# Reading the interface between a minibinder and a bacterial phosphatase

An arginine projects from a helix of the target, a protein-tyrosine-phosphatase from Pseudomonadota, offering both a charged tip for salt bridges and a hydrocarbon stem for packing. Around it, a 74-residue minibinder covers a site made of helices and neighboring loops. All structures and binding outcomes described here are computed, and none has been tested by experiment.

Target sequence: MDRLVYERFGSRGGFVHYVRHSILSWLGVYRKFSRIHPGSFERLVFVCSGNICRSPLAEVYARSLGKQAASCGLNCGDGFPADPRAMAHASQFGLSLEDHRTVNVKDFEFRSSDLIVVMEPAHLTSFQEKVGGNYRLVLAGSFCRRPSPYIHDPYNCCIEFFTHCENKVLEAVRGICG

Starting binder sequence: MLLKIILALIVSAIIAYLEQDYKDDNNPDYKSPYLIDPEENPHPGYPVEERKKADYVTKEDIEFFKAVLEAILA

Co-folded model of the target and the binder:
């Protein structure tokens, strides 16, 4: 039981967060964060906690699809490289994270024309607290084929979940970019 | 009626599982065999405390499922 939970959901916390947010999504709580109006933004800004696993991959994939993109982190330092496992995963898709450097949201220059793409519902609250303003926010996971508003932080998780999570990020970006 | 009892039992089992996990997360001697030890996988740009929090079951999680159980039994 526990092994399956960790491989599929990352951790016990990852599992329960996934279930709770799935129920809330079915109840419509995240409806307004699941829509993109065509032509309403000029740049995609991907935001996660560390800016080393989820948002860097999203950024480079969105750029490979012809979109303007950037990324930053809610709880990271500035100027650090991406996670080595994320770099390896990106390479399998012909993408490179070698030039990625972390940027904290406090040091990132947001534009009024940005669409802010977060990985978890908790990031919605954290972004508003740390950045403020009237930015357009969406949940990345809502744009997967099977919408799921919660994309768990894979950093401490086993490689099976890490890979699953990174593939989920790629799927979400594909759904956003059309 | 039977469906209501079955759902309540399932949700109760989830709550028990989460309460055990909450106890484990607050036990300083507990180490999961399935997670990478944060101290053995350092990244200078992502603080250990922030990385650990992602994997914890919270009181809010437990309270949410207790509210669901109350709604089923009401």
């Amino acid at each position: 039981m526990d092994r399956l939970v960790y491989e599929r959901f990352g951790s016990r916390g990852g599992f329960v967060h996934y279930v709770r947010h799935s129920i809330l999504s079915w109840l419509g709580v995240y409806r307004k964060f699941s829509r993109i109006h065509p032509g309403s933004f000029e740049r995609l800004v991907f935001v996660c906690s560390g800016n080393i696993c989820r948002s860097p991959l999203a950024e480079v994939y969105a750029r490979s699809l012809g979109k303007q993109a950037a990324s930053c982190g809610l709880n990271c330092g500035d100027g650090f490289p991406a996670d080595p496992r994320a770099m390896a995963h990106a390479s399998q898709f012909g993408l490179s994270l070698e030039d990625h450097r972390t940027v904290n949201v406090k040091d990132f220059e947001f534009r009024s024309s940005d669409l802010i793409v977060v990985m978890e519902p908790a990031h919605l609250t954290s972004f508003q607290e740390k950045v403020g303003g009237n930015y357009r926010l969406v949940l990345a996971g809502s744009f997967c084929r099977r919408p799921s508003p919660y994309i768990h932080d894979p950093y401490n998780c086993c490689i099976e979940f890490f890979t699953h999570c990174e593939n989920k990020v790629l799927e979400a970006v594909r759904g956003i970019c059309g | 009626m039977l469906l209501k009892i079955i759902l309540a039992l399932i949700v109760s089992a989830i709550i028990a599982y989460l309460e055990q996990d909450y106890k484990d997360d607050n036990n300083p001697d507990y180490k999961s065999p399935y997670l990478i030890d944060p101290e053995e996988n350092p990244h200078p740009g992502y603080p250990v405390e922030e990385r650990k929090k992602a994997d914890y079951v919270t009181k809010e999680d437990i309270e949410f499922f207790k509210a669901v159980l109350e709604a089923i039994l009401a």

That arginine is the target's R12. The binder's first helix lies against it, the third helix follows the target surface from V16 to L24, and a long loop and the second helix meet the target loops around Y155. Each candidate makes one swap in the best design so far.

## The helical face around the target's V16

Relative to the starting design, the candidate with L to A at position 18 is predicted to bind far better. This residue sits in the binder's first helix, and both leucine and alanine rest against the target's V16. With alanine, the binder's Y30 also gains a hydrogen bond to the target's R12. One inference is that leucine crowds this spot, whereas a methyl group keeps the contact and lets nearby residues settle. A18 is carried forward.

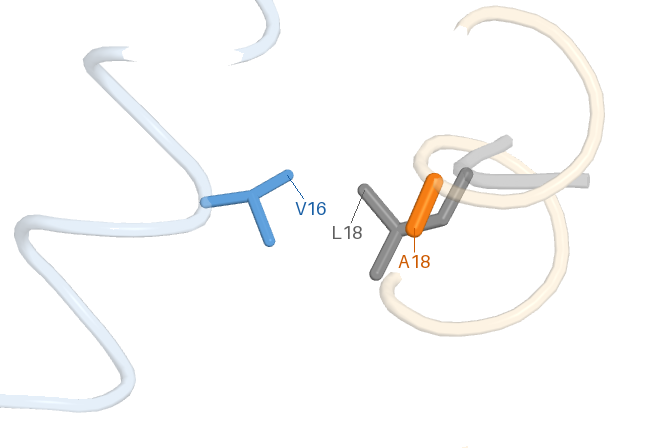
L to A at position 18 beside the target's V16, with the old side chain gray, the new one orange and target residues blue. These views use one predicted model apiece and draw its polar contacts as dashes; only those that persist from model to model count as bonds in the text.

Once D to Y at position 61 is introduced, the predicted interaction weakens sharply. In the third helix, aspartate touches the target's V16, hydrogen bonds to H17 and forms a salt bridge with R20. Tyrosine lies against the same residues and hydrogen bonds to the target's H17 and H21, but it has no charge to pair with R20. The binder's D55 also loses its hydrogen bond to the target's N156. Added packing apparently cannot repay these losses, and D61 stays.

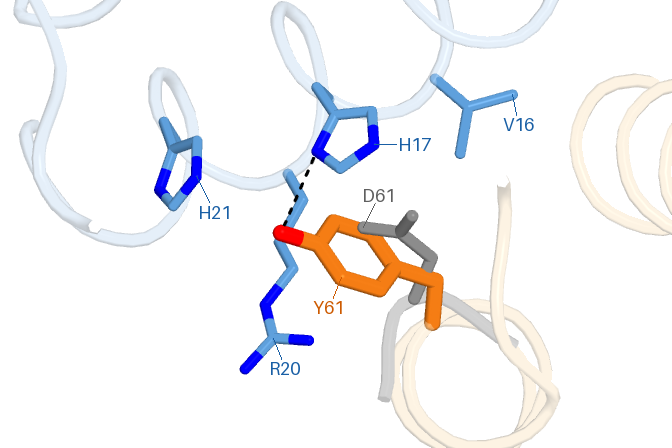
D to Y at position 61, with the target's V16, H17, R20 and H21.

## The niche by the target's H152 and the nearby basic patch

The computed verdict on D to N at position 55 is improved binding. Aspartate, in the second helix, hydrogen bonds to the target's S11, H152 and N156. Asparagine keeps the bonds to S11 and H152, while the binder's P38, P42 and Y46 gain contacts along the target loop from D153 to N156. The swap preserves size and removes a negative charge, which may ease repulsion from the target's D153. N55 joins A18 in the best design so far.

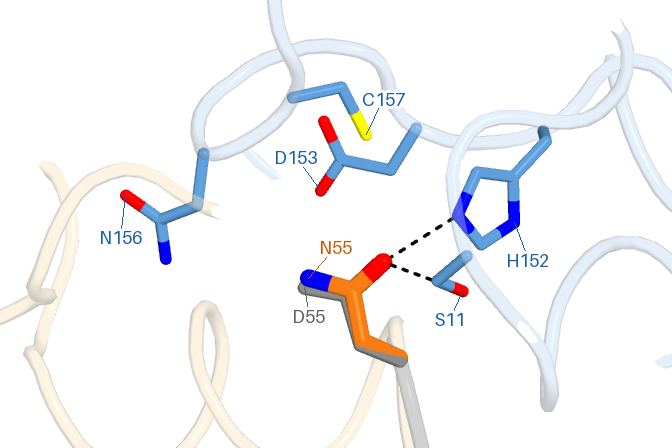
D to N at position 55, with the target's S11, H152, D153, N156 and C157.

The candidate with D to E at position 61 is expected to associate about as readily as the best design so far. Glutamate is longer by one methylene group, yet it retains the hydrogen bond to the target's H17 and the salt bridge with R20. Set beside the tyrosine result, this suggests that charge matters more here than exact reach. The swap is not kept.

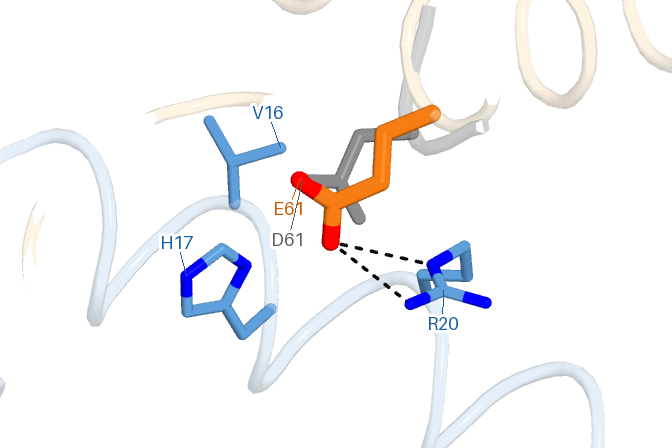
D to E at position 61, with the target's V16, H17 and R20.

The candidate carrying N to Y at position 55 behaves in the models as a poorer binder. The ring spreads over the target's S11, H152, D153, N156 and C157 and hydrogen bonds to the backbone of D153 and N156. In exchange, it gives up asparagine's hydrogen bonds to S11 and H152. Touching more of the target need not mean fitting it better, and N55 remains.

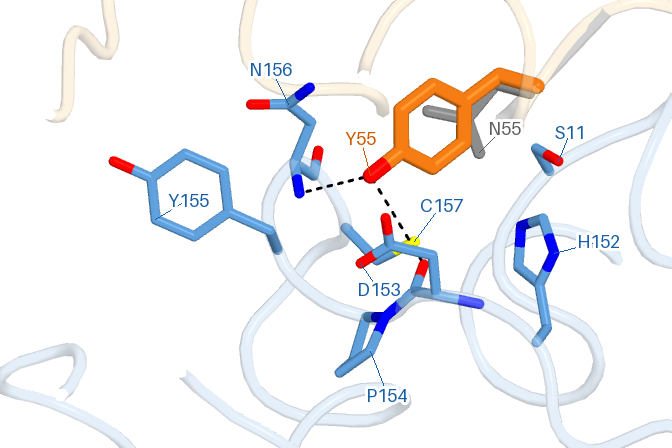
N to Y at position 55, with the target's S11 and the stretch from H152 to C157.

Relative to the best design so far, the candidate with N to F at position 55 is predicted to bind worse. Phenylalanine meets the target's S11, H152, N156 and C157, but its side chain cannot form the hydrogen bonds that asparagine makes. As with tyrosine, the backbone of the binder's R51 loses its bond to the target's N156, and the R51 side chain bonds there instead. Together, the variants suggest a niche suited to a small, neutral, polar residue, and asparagine is retained.

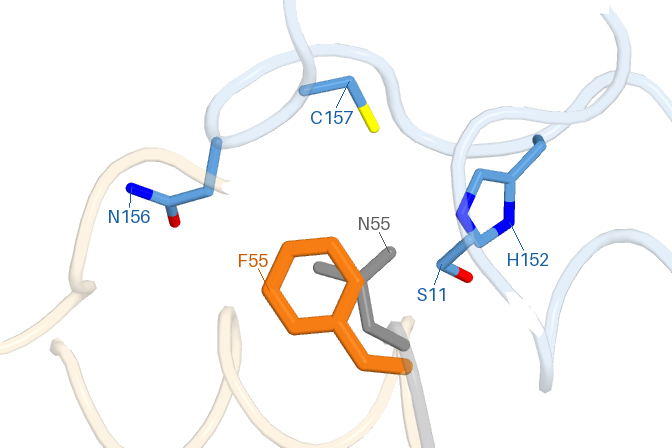
N to F at position 55, with the target's S11, H152, N156 and C157.

## The flanks at the target's Y6 and R20

Once S to I at position 32 is introduced, the modeled interaction weakens. Serine, in the binder's long loop, only grazes the target's Y6 in the best design so far. Isoleucine settles against that ring, but the hydrogen bond between the binder's Y30 and the target's R12 disappears. The bulkier, branched side chain may shift the loop at its neighbor's expense. S32 stays.

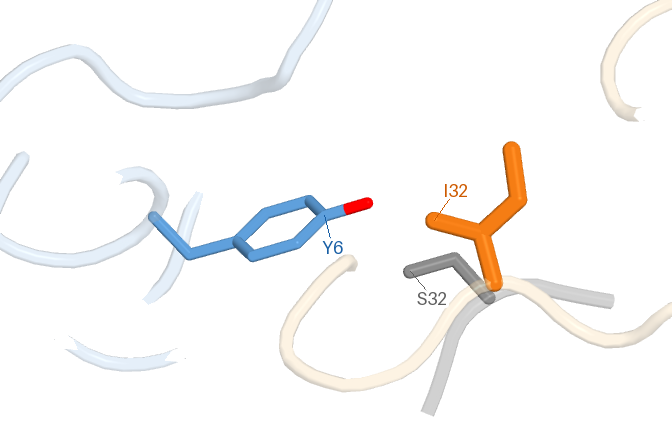
S to I at position 32, with the target's Y6.

The predicted verdict on E to R at position 60 is essentially unchanged binding. Glutamate, in the third helix, makes only glancing contact with the target's R20, and arginine puts a like charge near it. Reversing the charge might seem costly, but a peripheral side chain can probably turn toward solvent. The design keeps E60.

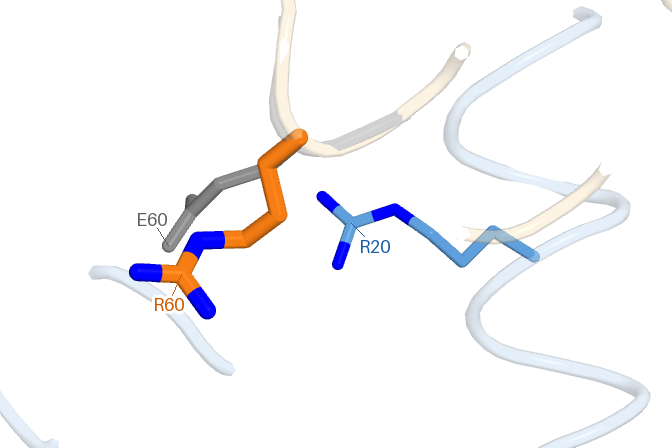
E to R at position 60, with the target's R20.

With F to Y at position 64, the binder is expected to associate less readily than the best design so far. Either ring, projecting from the third helix, lies against the target's R20, I23 and L24. The added hydroxyl finds no hydrogen bond partner on the target, so it may pay a price for shedding water beside this largely nonpolar patch. Farther away, the backbone bond from the binder's R51 to the target's N156 is lost. F64 is retained.

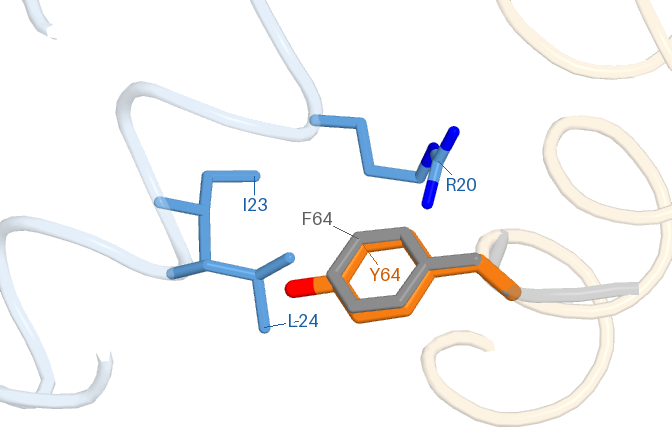
F to Y at position 64, with the target's R20, I23 and L24.

## Around the target's R12

The candidate carrying Y to D at position 30 is modeled as a weaker binder. Tyrosine reaches from the binder's loop to hydrogen bond with the target's R12, whereas aspartate makes no lasting contact with the target. An acid looks like a natural partner for arginine, but this one is probably too short to span the gap. New backbone hydrogen bonds at the binder's N55 do not make up the difference, and Y30 stays.

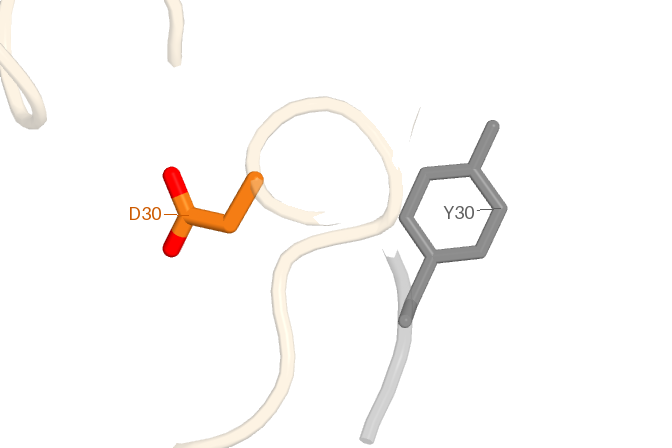
Y to D at position 30, with the old binder laid onto the new pose and no target residue near enough to draw.

Relative to the best design so far, the candidate with D to S at position 21 is predicted to bind about the same. Aspartate, in the first helix, rests against the target's R12 and forms a salt bridge with it. Serine keeps the packing and substitutes a hydrogen bond. The binder's D24 also pairs with R12, which may make the charge at position 21 dispensable. The backbone bond from the binder's R51 to the target's N156 vanishes here too, so its loss alone need not signal a poorer design. D21 is kept.

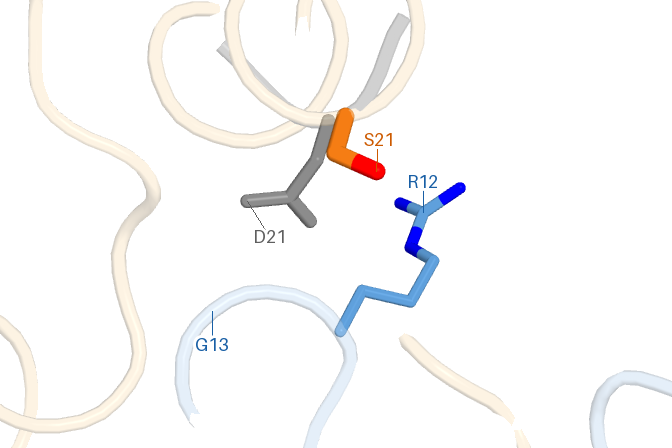
D to S at position 21, with the target's R12 and G13.

Once Y to W at position 17 is introduced, the predicted interaction becomes much weaker. Tyrosine, in the first helix, lies against the target's R12 and F15 and hydrogen bonds to D2. Tryptophan keeps that packing and reaches the target's V5, but loses the bond to D2. The binder's A18 also parts from the target's V16, suggesting that the larger ring props the helix away from the surface. Y17 remains.

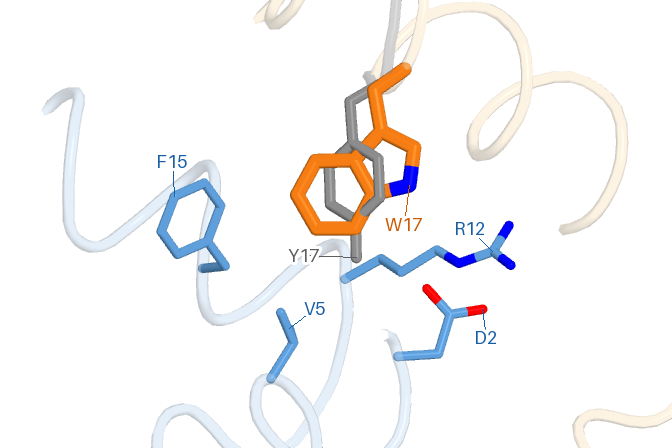
Y to W at position 17, with the target's D2, V5, R12 and F15.

## The target loop bearing Y155 and N156

The computed verdict on I to N at position 36 is about the same binding. This binder loop residue touches the target's N156 and shares a backbone-to-backbone hydrogen bond with it, and both contacts survive the swap. Asparagine adds a bond to the backbone of the target's C157, while the binder's P38 and N41 lose contacts with N156 and Y155, respectively. The gain and losses may cancel around a main-chain contact that either residue can supply. I36 stays.

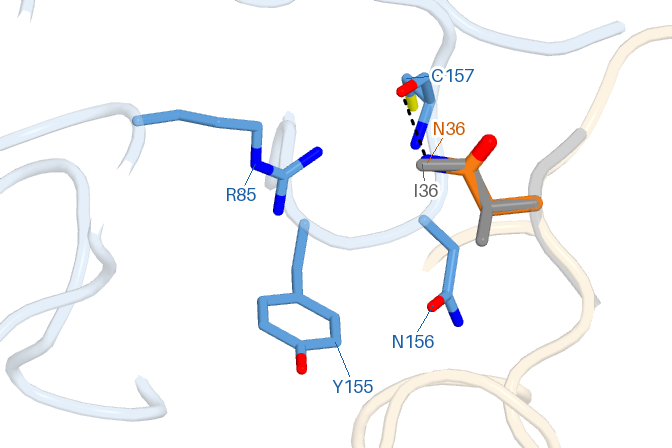
I to N at position 36, with the target's R85, Y155, N156 and C157.

With R to A at position 51, the binder is expected to associate more readily than the best design so far. Like arginine, alanine at this second-helix position rests against the target's Y155 and hydrogen bonds to N156 through its backbone. The binder's N41 and P42 lose some contacts with Y155, so the contacts do not explain the gain. Possibly the long, charged side chain is costly to confine here. A51 is carried forward with A18 and N55.

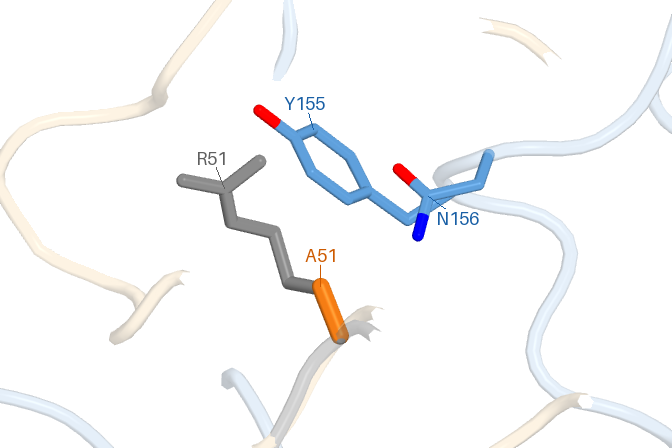
R to A at position 51, with the target's Y155 and N156.

## The target's amino-terminal helices

The candidate carrying Y to I at position 34 behaves in the models as a poorer binder. Tyrosine, in the binder's long loop, covers the target's D2, R3 and Y6. Isoleucine reaches only R3 and Y6, and elsewhere the binder's F65 loses touch with the target's V16. A broad, flat ring seems to cover this surface better than a compact, branched side chain. Y34 is retained.

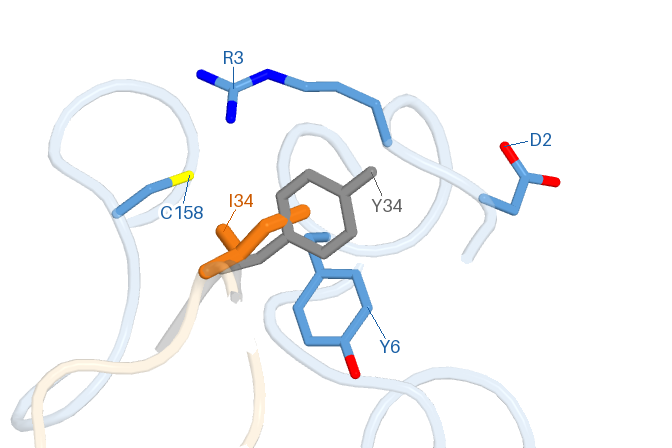
Y to I at position 34, with the target's D2, R3, Y6 and C158.

Relative to the best design so far, which now includes A51, the candidate with D to E at position 61 is predicted to bind about the same. Glutamate again preserves the contact with the target's V16, the hydrogen bond to H17 and the salt bridge with R20. Agreement across both backgrounds supports the inference that either acid serves. D61 stays.

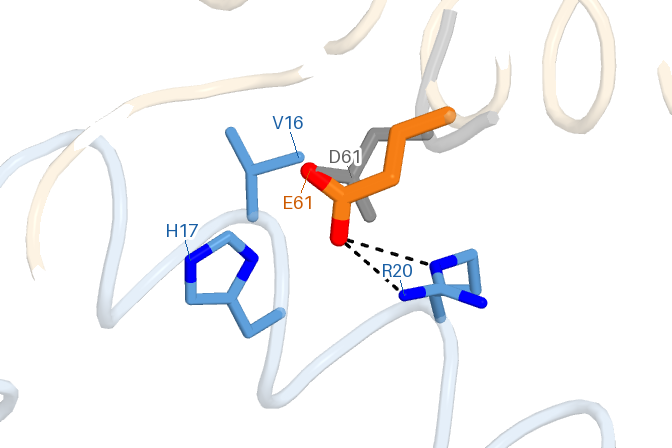
D to E at position 61, shown with the target's V16, H17 and R20.

## What this target wants from a binder

The best design of the series combines L to A at position 18, D to N at position 55 and R to A at position 51. It is predicted to bind far better than the starting design, and its interface is modeled with confidence.

Final binder sequence: MLLKIILALIVSAIIAYAEQDYKDDNNPDYKSPYLIDPEENPHPGYPVEEAKKANYVTKEDIEFFKAVLEAILA

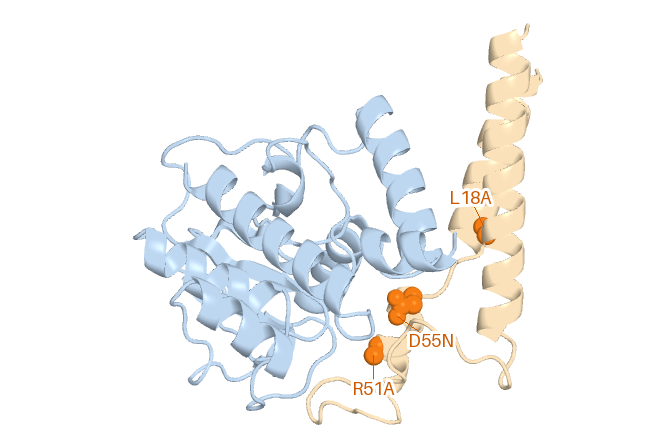
The whole final complex, with the target pale blue, the binder pale orange and the side chains that differ from the start as orange spheres.

Around the target's R12, the predictions favor tyrosines at binder positions 17 and 30, the first packing against the arginine while bonding to the target's D2, and the second bonding to R12 directly. The binder's D21 and D24 supply salt bridges, although serine is tolerated at 21. Along the target surface from V16 to L24, the favored binder has a small residue at 18, an acid at 61 and phenylalanine at 64, with V57 and F65 adding nonpolar contact.

Against the target's loops, the predictions favor a small side chain at binder position 51 and a compact, neutral hydrogen bonder at 55. The binder's H43 and Y46 make extensive contact around the target's Y155, though no candidate tests them. Near the target's Y6, an aromatic ring at binder position 34 and serine at 32 are preferred, while positions 36 and 60 tolerate the swaps tried.

The predictions argue against extra bulk at binder positions 17, 18, 32 and 55, a hydroxyl on the ring at 64, shorter replacements for the tyrosines at 30 and 34, and trading the acid at 61 for a neutral ring. On this surface, they generally favor a close fit with well-placed polar groups over a larger side chain that touches more of the target.